Tuning a nanobody against a YolD-like protein

An aspartate on one of the target's strands is the most distinctive residue of this site, since all three binding loops of the starting nanobody reach it. The target is a YolD-like family protein from Terribacillus saccharophilus. Every structure and change in binding described here comes from computation, not measurement.

Target sequence: MNERGSIKWTSLMLPEHIQELKRLRQRQYDVNQPVLSEDQQEEIQRKVREAYESQAPVTVEYYENKRMHSVSGTIDKVNLTMRRVEISSRTGLDYITFNKISNIMFK

Starting nanobody: QVQLVESGGGLVQAGGSLRLSCAASGITFSSYIMAWYRQDPGKQRALVARINTPGYIHYDDSVKGRFTISRDNAKNTVHLQMNSLKPEDTAVYYCNAREAGTDPEYWGQGTQVTVSS

Computed backbone of the complex, before any changes:
């Protein structure tokens, strides 16, 4: 069935039924935040500082809203007061709290 | 000595345009993250736009689509083209510079932008 046909069928459903179907589909993708060892946390801190100082492109993996995310860019700021990094990429600026970062990789 | 000098502020009617410029001296400009902030009376300075060393750009949501930041590394300048100005854009606008990978920031003295209704 192509997308044009399915669009017409969904317009016949009651709005509350559509919202419930969306909620059920969303929950199947939920994940728990990865638990990092102290050694992994220390390595992430070191790589964040190194990436910030060198302005090297990085890919940061992080946990938000029950999902794992990835952003590639440069670290513009390490905000110690708000405990977050600010990463600029082609898609914009992302704010990532330190404790949400699960991995950082240099390109 | 690091010096940032803003220009281009003034009085303009709503719907109008202004182009702010910031000339930087005493720095290796291409290694600096440049930004524009604005400050309403009695409030803290708020980020308007930032451009980093690779050229990635961020805008505050209130100015997206109306303002454009650009940098000219050959002339050590950063610009803010402000279109479709609104009375709520009235503020003192500050040029900001931070060498990438460092914490110290440098500020210009600010330029007043006033948008009349």
């Amino acid at each position: 069935m192509n997308e044009r046909g399915s669009i017409k069928w969904t317009s016949l459903m009651l709005p509350e039924h559509i919202q419930e179907l969306k909620r059920l589909r969303q929950r199947q993708y939920d994940v728990n935040q990865p638990v990092l060892s102290e050694d992994q946390q220390e390595e992430i801190q070191r790589k964040v500082r190194e990436a910030y100082e060198s302005q090297a492109p990085v890919t940061v993996e992080y946990y938000e809203n029950k999902r794992m995310h990835s952003v590639s860019g440069t670290i513009d700021k390490v905000n110690l007061t708000m405990r977050r990094v600010e990463i600029s990429s082609r898609t914009g600026l992302d704010y990532i709290t330190f404790n949400k970062i699960s991995n950082i990789m240099f390109k | 000595q690091v010096q940032l000098v803003e220009s281009g502020g003034g009085l303009v009617q709503a719907g109008g345009s202004l182009r702010l410029s910031c000339a930087a001296s005493g720095i290796t400009f291409s290694s600096y993250i440049m930004a524009w902030y604005r400050q309403d009376p009695g409030k803290q300075r708020a980020l308007v736009a930032r451009i980093n060393t690779p050229g990635y750009i961020h805008y505050d949501d209130s100015v997206k689509g109306r303002f454009t930041i650009s940098r000219d590394n050959a002339k050590n300048t950063v610009h803010l083209q402000m279109n479709s100005l609104k009375p709520e854009d009235t503020a003192v606008y500050y040029c900001n510079a931070r060498e990438a990978g460092t914490d110290p920031e440098y500020w210009g003295q600010g330029t007043q932008v006033t948008v009349s209704s």

Numbering is sequential along each chain and follows no antibody scheme. The aspartate is target Asp76. Binder Ile33 in CDR1 rests against it. In CDR2, Arg50 forms salt bridges with target Asp76 and Glu86, and Asn52 hydrogen bonds to target Thr74 and Asp76. CDR3 reaches its backbone, along with target Tyr52, Gln55 and Lys77. All mutations are in the binder, and each mutant is built on and compared with the working design, the best so far.

With His58 to Phe, the mutant is predicted to perform on par with the starting design. Both rings lie against target Leu93 from CDR2, so the more hydrophobic one seems to add little here. His58 stays.

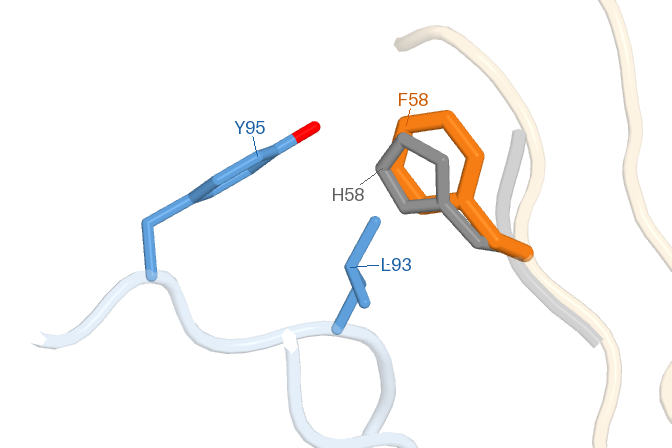
His58 to Phe, with the old side chain in gray, the new one in orange, and target Leu93 and Tyr95 in blue. Here and below, any dashes link polar atoms that lie close in one sampled model; only those that persist from model to model count as bonds in the text.

Combining His58 to Met with Gly101 to Trp sinks the predicted affinity below that of the working design. His58 had leaned on target Leu93, while Gly101 in CDR3 only grazed target Tyr52, Glu53 and Gln55. Tryptophan may be too large for that spot, but the mutant has no reliable placement and the two effects cannot be separated.

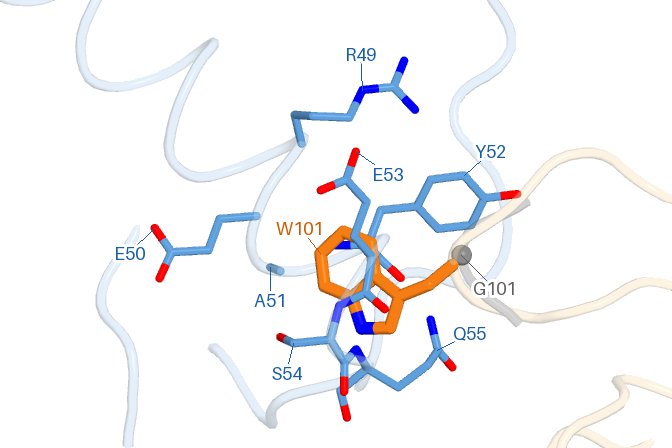
Gly101 to Trp, laid onto the earlier pose, beside target residues Arg49 through Gln55.

After Arg98 to Asn, the modelled grip neither tightens nor loosens. Arg98 in CDR3 hydrogen bonds to target Tyr52 and the Asp76 backbone, but also presses its positive charge against target Lys77. Lost bonds and relieved repulsion might cancel, though the mutant's structure is too uncertain to tell. Arg98 stays.

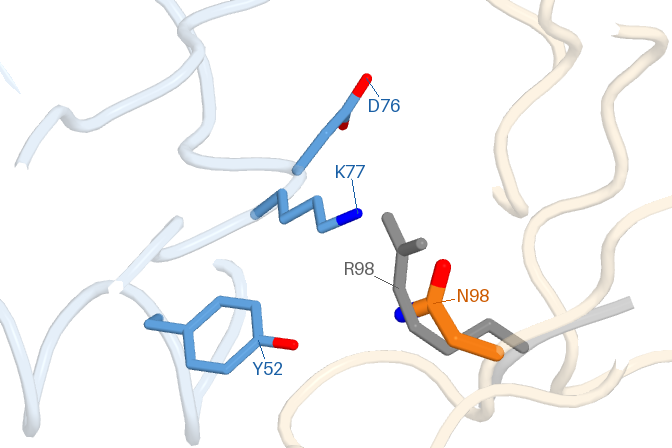
Arg98 to Asn, with target Tyr52, Asp76 and Lys77.

Should the binder carry Gly101 to Leu alone, its affinity is expected to fall. The new contacts cannot be trusted, but the loss belongs to this position. Glycine may fit beside the target helix bearing Tyr52 and Glu53 because it has no side chain, or it may allow a loop shape that other residues resist.

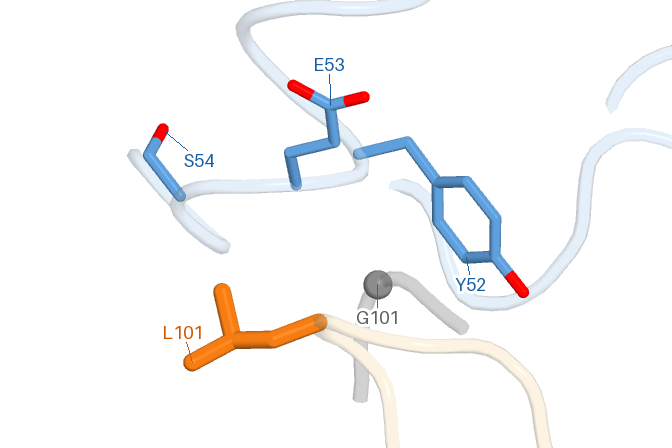
Gly101 to Leu, laid onto the earlier pose, near target Tyr52, Glu53 and Ser54.

The mutant with Ala100 to Leu and Gly101 to Leu is computed to perform worse than the working design. Ala100 had set its methyl group against target Gln55. No dependable structure emerges, and a larger hydrophobic neighbour evidently does not rescue leucine at 101.

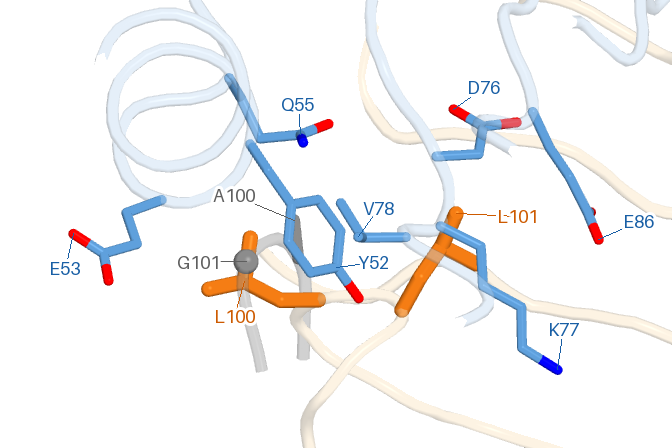
Ala100 to Leu and Gly101 to Leu, laid onto the earlier pose, with target Tyr52, Glu53, Gln55 and Asp76.

With Ala100 to Phe and Gly101 to Asp, predicted affinity drops below that of the working design. The ring could crowd target Gln55, and the new carboxylate could repel target Glu53. Both ideas rest on the old contacts, since this mutant's position on the target is unresolved.

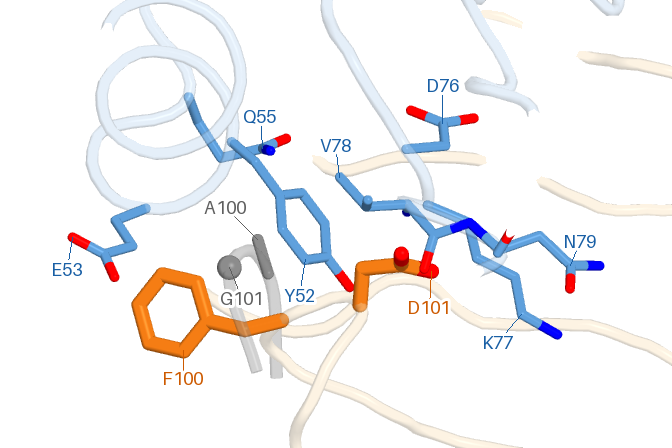
Ala100 to Phe and Gly101 to Asp, laid onto the earlier pose, with target Tyr52, Glu53, Gln55 and Asp76.

Pairing Arg50 to Lys with Tyr56 to Asn loosens the predicted grip. Lysine keeps the charge but lacks the broad guanidinium group that spanned target Asp76 and Glu86. Asparagine offers much less surface than the CDR2 tyrosine that covered target Ser88, Ser89 and Arg90. Either loss could matter, and the new contacts are uncertain. The starting sequence remains the working design.

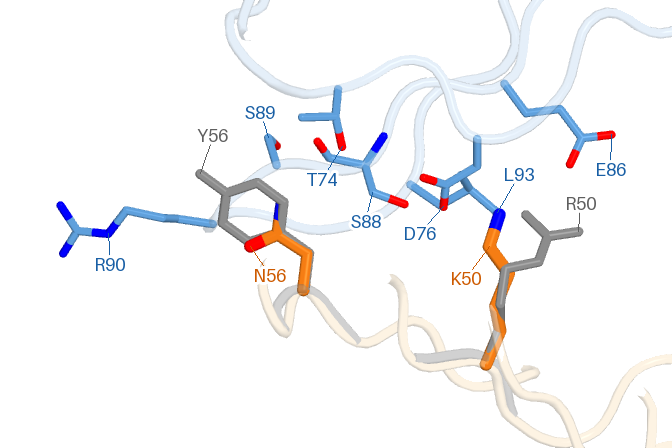
Arg50 to Lys and Tyr56 to Asn, laid onto the earlier pose, with target Asp76, Glu86, Ser88, Ser89 and Arg90.

If the binder takes Pro54 to Lys and Pro104 to Val, its affinity is expected to rise. In CDR2, Lys54 settles against target Thr74, which the proline only brushed. Position 104 in CDR3 has no lasting target contact before or after, and binder Arg50 loses its salt bridge to target Asp76. Better packing or freer backbones might outweigh that loss, but neither mutation can claim the gain alone. Both enter the working design.

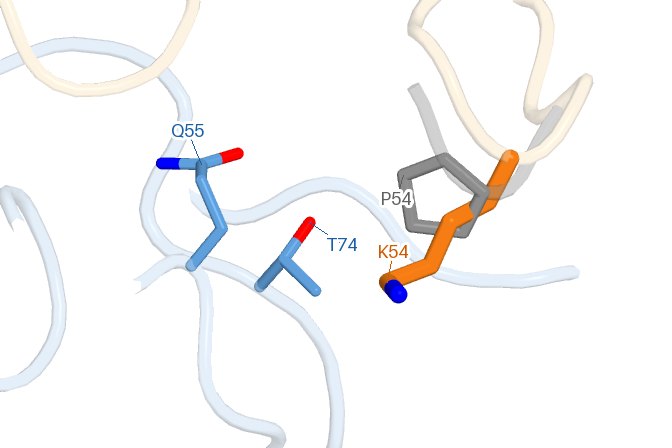
Pro54 to Lys, with target Gln55 and Thr74.

The mutant carrying Asn52 to Leu and Arg98 to Trp is predicted to perform far worse than this new working design. Leucine cannot reproduce the asparagine's hydrogen bonds to target Thr74 and Asp76, and tryptophan puts a rigid ring where arginine reached the Asp76 backbone. Lost polar contacts are a plausible cause, although no convincing complex is available to check.

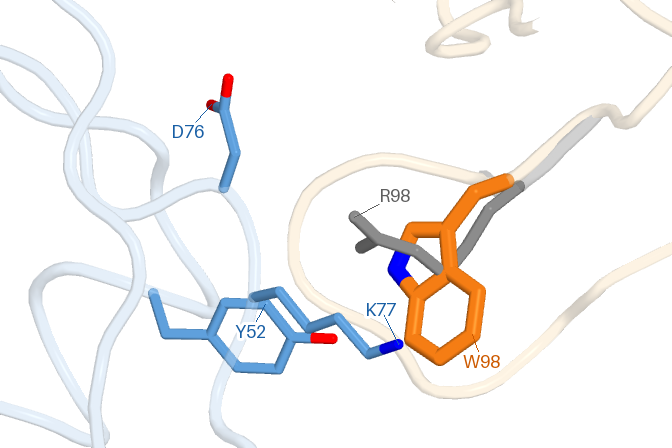
Arg98 to Trp, laid onto the earlier pose, with target Tyr52, Asp76 and Lys77.

Arg50 to Tyr alone sends the computed affinity far below that of the working design. The arginine had been pairing with target Glu86 and lying along target Leu93. The tyrosine cannot be placed with confidence, but a neutral ring cannot supply that salt bridge, which suggests that this acidic patch needs arginine's charge, shape or both.

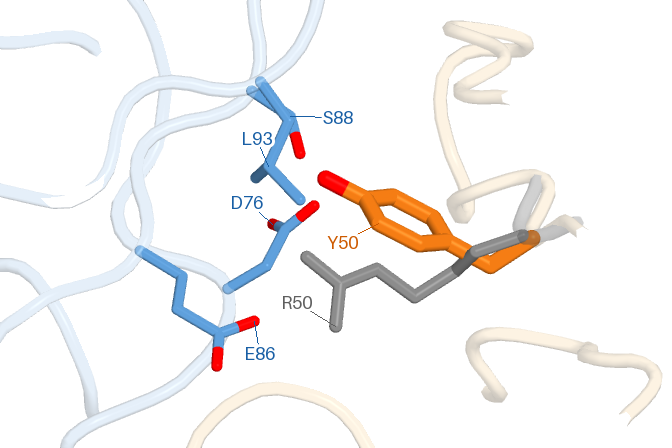
Arg50 to Tyr, laid onto the earlier pose, with target Asp76, Glu86, Ser88 and Leu93.

With Asn52 to Val and Arg98 to Tyr, the modelled grip loosens sharply. The binding geometry is unclear, but valine has no side-chain group to bond with target Thr74 or Asp76, and tyrosine may fit poorly where arginine lay against target Lys77. Again the blame cannot be divided.

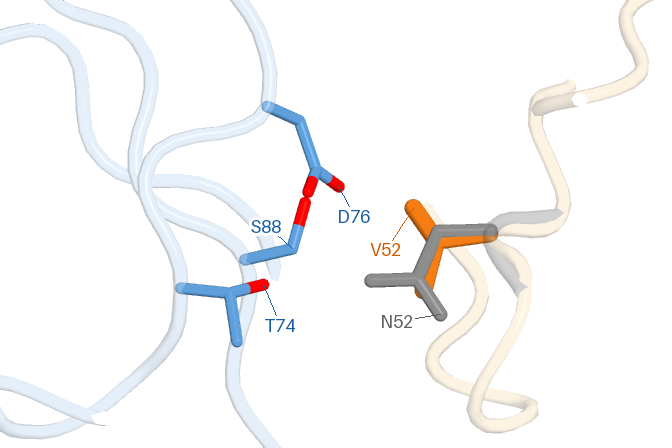
Asn52 to Val, laid onto the earlier pose, with target Thr74, Asp76 and Ser88.

Should the binder carry Arg98 to Asn now, alongside Lys54 and Val104, its affinity is predicted to rise. The arginine had bonded to the target's Asp76 backbone and rested on Lys77, whereas asparagine hardly reaches either. Binder Arg50 also ends up near the like charge of target Lys77, so the contacts do not explain the gain. Asn98 is kept, and its earlier neutral result shows how much a mutation can depend on the surrounding sequence.

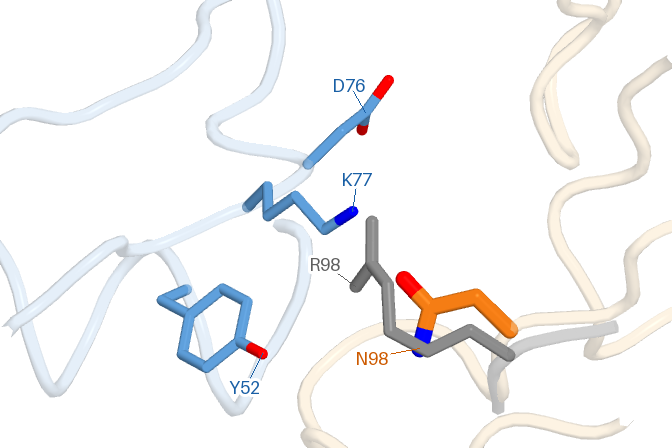
Arg98 to Asn, beside target Tyr52, Asp76 and Lys77.

The mutant with Ile33 to Pro and Ile57 to Lys is computed to perform far worse than the working design. Ile33 had rested on target Asp76, while Ile57 in CDR2 only skimmed target Gly92. Proline could remove that packing and distort the backbone, but without a trustworthy structure the lysine remains a suspect too.

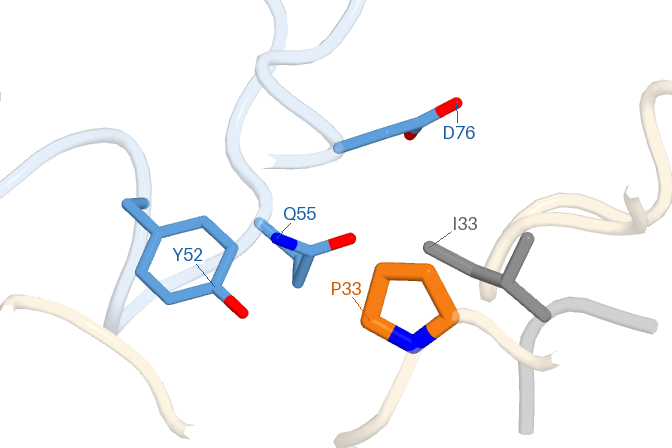
Ile33 to Pro, with target Tyr52, Gln55 and Asp76.

With Tyr56 to His and Gly101 to Thr, predicted affinity sinks far below that of the working design. The nanobody docks differently. His56 meets target Thr74 and hydrogen bonds to Asp76, in place of the tyrosine's contacts with target Ser88 through Arg90. Thr101 lies against target Leu80 and forms a backbone hydrogen bond with it. These new contacts apparently fail to make up for the original arrangement.

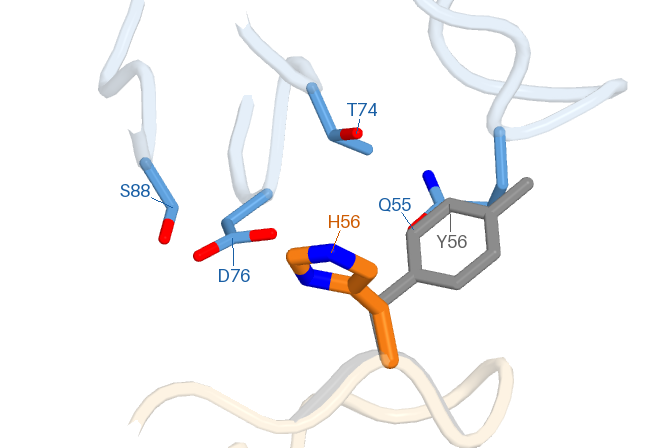
Tyr56 to His, with the old binder laid onto the new pose, near target Gln55, Thr74, Asp76 and Ser88.

Combining Thr53 to Ile with His58 to Phe tightens the predicted grip. In CDR2, Ile53 rests against target Gln55, where threonine had no steady contact, and Phe58 keeps the contact with target Leu93. Binder Arg50 regains its salt bridge to target Asp76 and now lies against Lys77. The added packing is a tempting explanation, but Phe58 was tested alone only in a different background, so the credit goes to the pair. Both are carried forward.

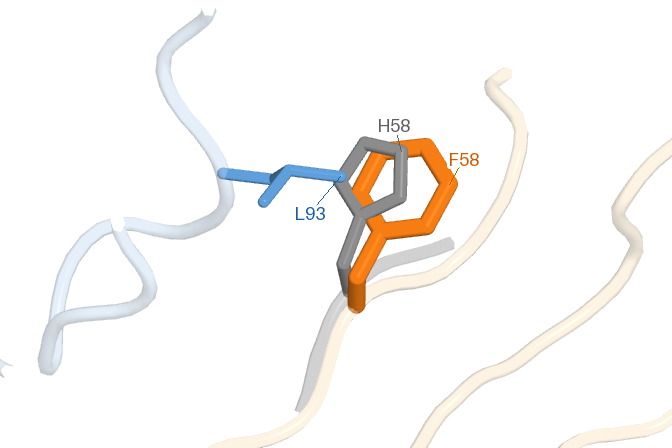
His58 to Phe, beside target Leu93.

If the binder takes Asn52 to Thr and Asp103 to Lys, its affinity is expected to fall steeply. Threonine is polar, but may be too short to preserve the hydrogen bonds to target Thr74 and Asp76. Asp103 made only glancing contact with target Tyr52, yet reversing its charge could disturb CDR3. The model is too uncertain to distinguish these causes.

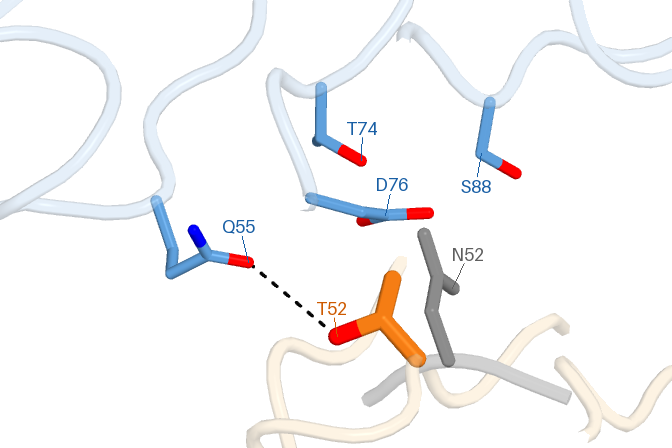
Asn52 to Thr, with target Gln55, Thr74, Asp76 and Ser88.

The mutant with Phe58 to Tyr and Gly101 to Ser is predicted to perform far worse than the working design. One mutation adds a hydroxyl to the ring beside hydrophobic target Leu93, and the other adds a side chain near target Tyr52, Glu53 and Gln55. No clear binding mode results. The loss fits a preference for glycine at 101, though tyrosine may contribute.

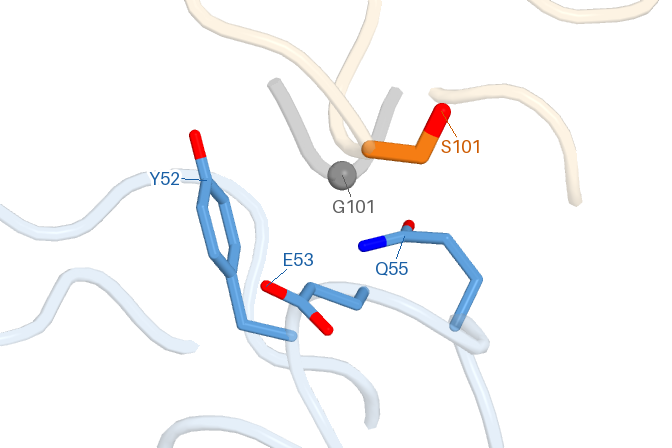
Gly101 to Ser, laid onto the earlier pose, with target Tyr52, Glu53 and Gln55.

The best design overall carries Thr53 to Ile, Pro54 to Lys, His58 to Phe, Arg98 to Asn and Pro104 to Val. It is predicted to bind far better than the start, with a confidently modelled interface.

Final nanobody: QVQLVESGGGLVQAGGSLRLSCAASGITFSSYIMAWYRQDPGKQRALVARINIKGYIFYDDSVKGRFTISRDNAKNTVHLQMNSLKPEDTAVYYCNANEAGTDVEYWGQGTQVTVSS

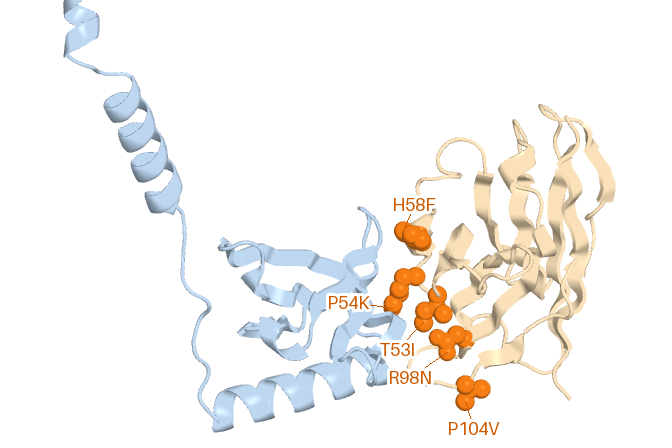
The final complex, with the target in pale blue, the binder in pale orange and the side chains that differ from the start as orange spheres.

For this target, the predictions favor a polar core around its Asp76. Binder Arg50 pairs with target Asp76 and Glu86, binder Asn52 hydrogen bonds to target Thr74 and Asp76, and binder Ile33 provides aliphatic packing. Near target Lys77, the final background favors a small neutral amide at 98 over arginine. In the final model, binder Asn98 hydrogen bonds to that lysine and binder Glu105 forms a salt bridge with it.

Around this core, the favored binder lays aromatic Tyr56 over target Ser88 through Arg90 and Phe58 on target Leu93. Its nonpolar Ile53 and small Ala100 meet target Gln55, its long Lys54 rests on target Thr74, and its Thr102 backbone bonds to target Tyr52.

The predictions argue most directly against tyrosine at binder position 50 and leucine at 101, each of which loses on its own. More broadly, every mutant replacing Arg50, Asn52, Tyr56, Ala100 or Gly101 fares worse, as do those with proline at 33 or an aromatic residue at 98. Most of that evidence comes from paired mutations, but it favors preserving the polar core, keeping the CDR3 tip small and seeking extra packing along CDR2.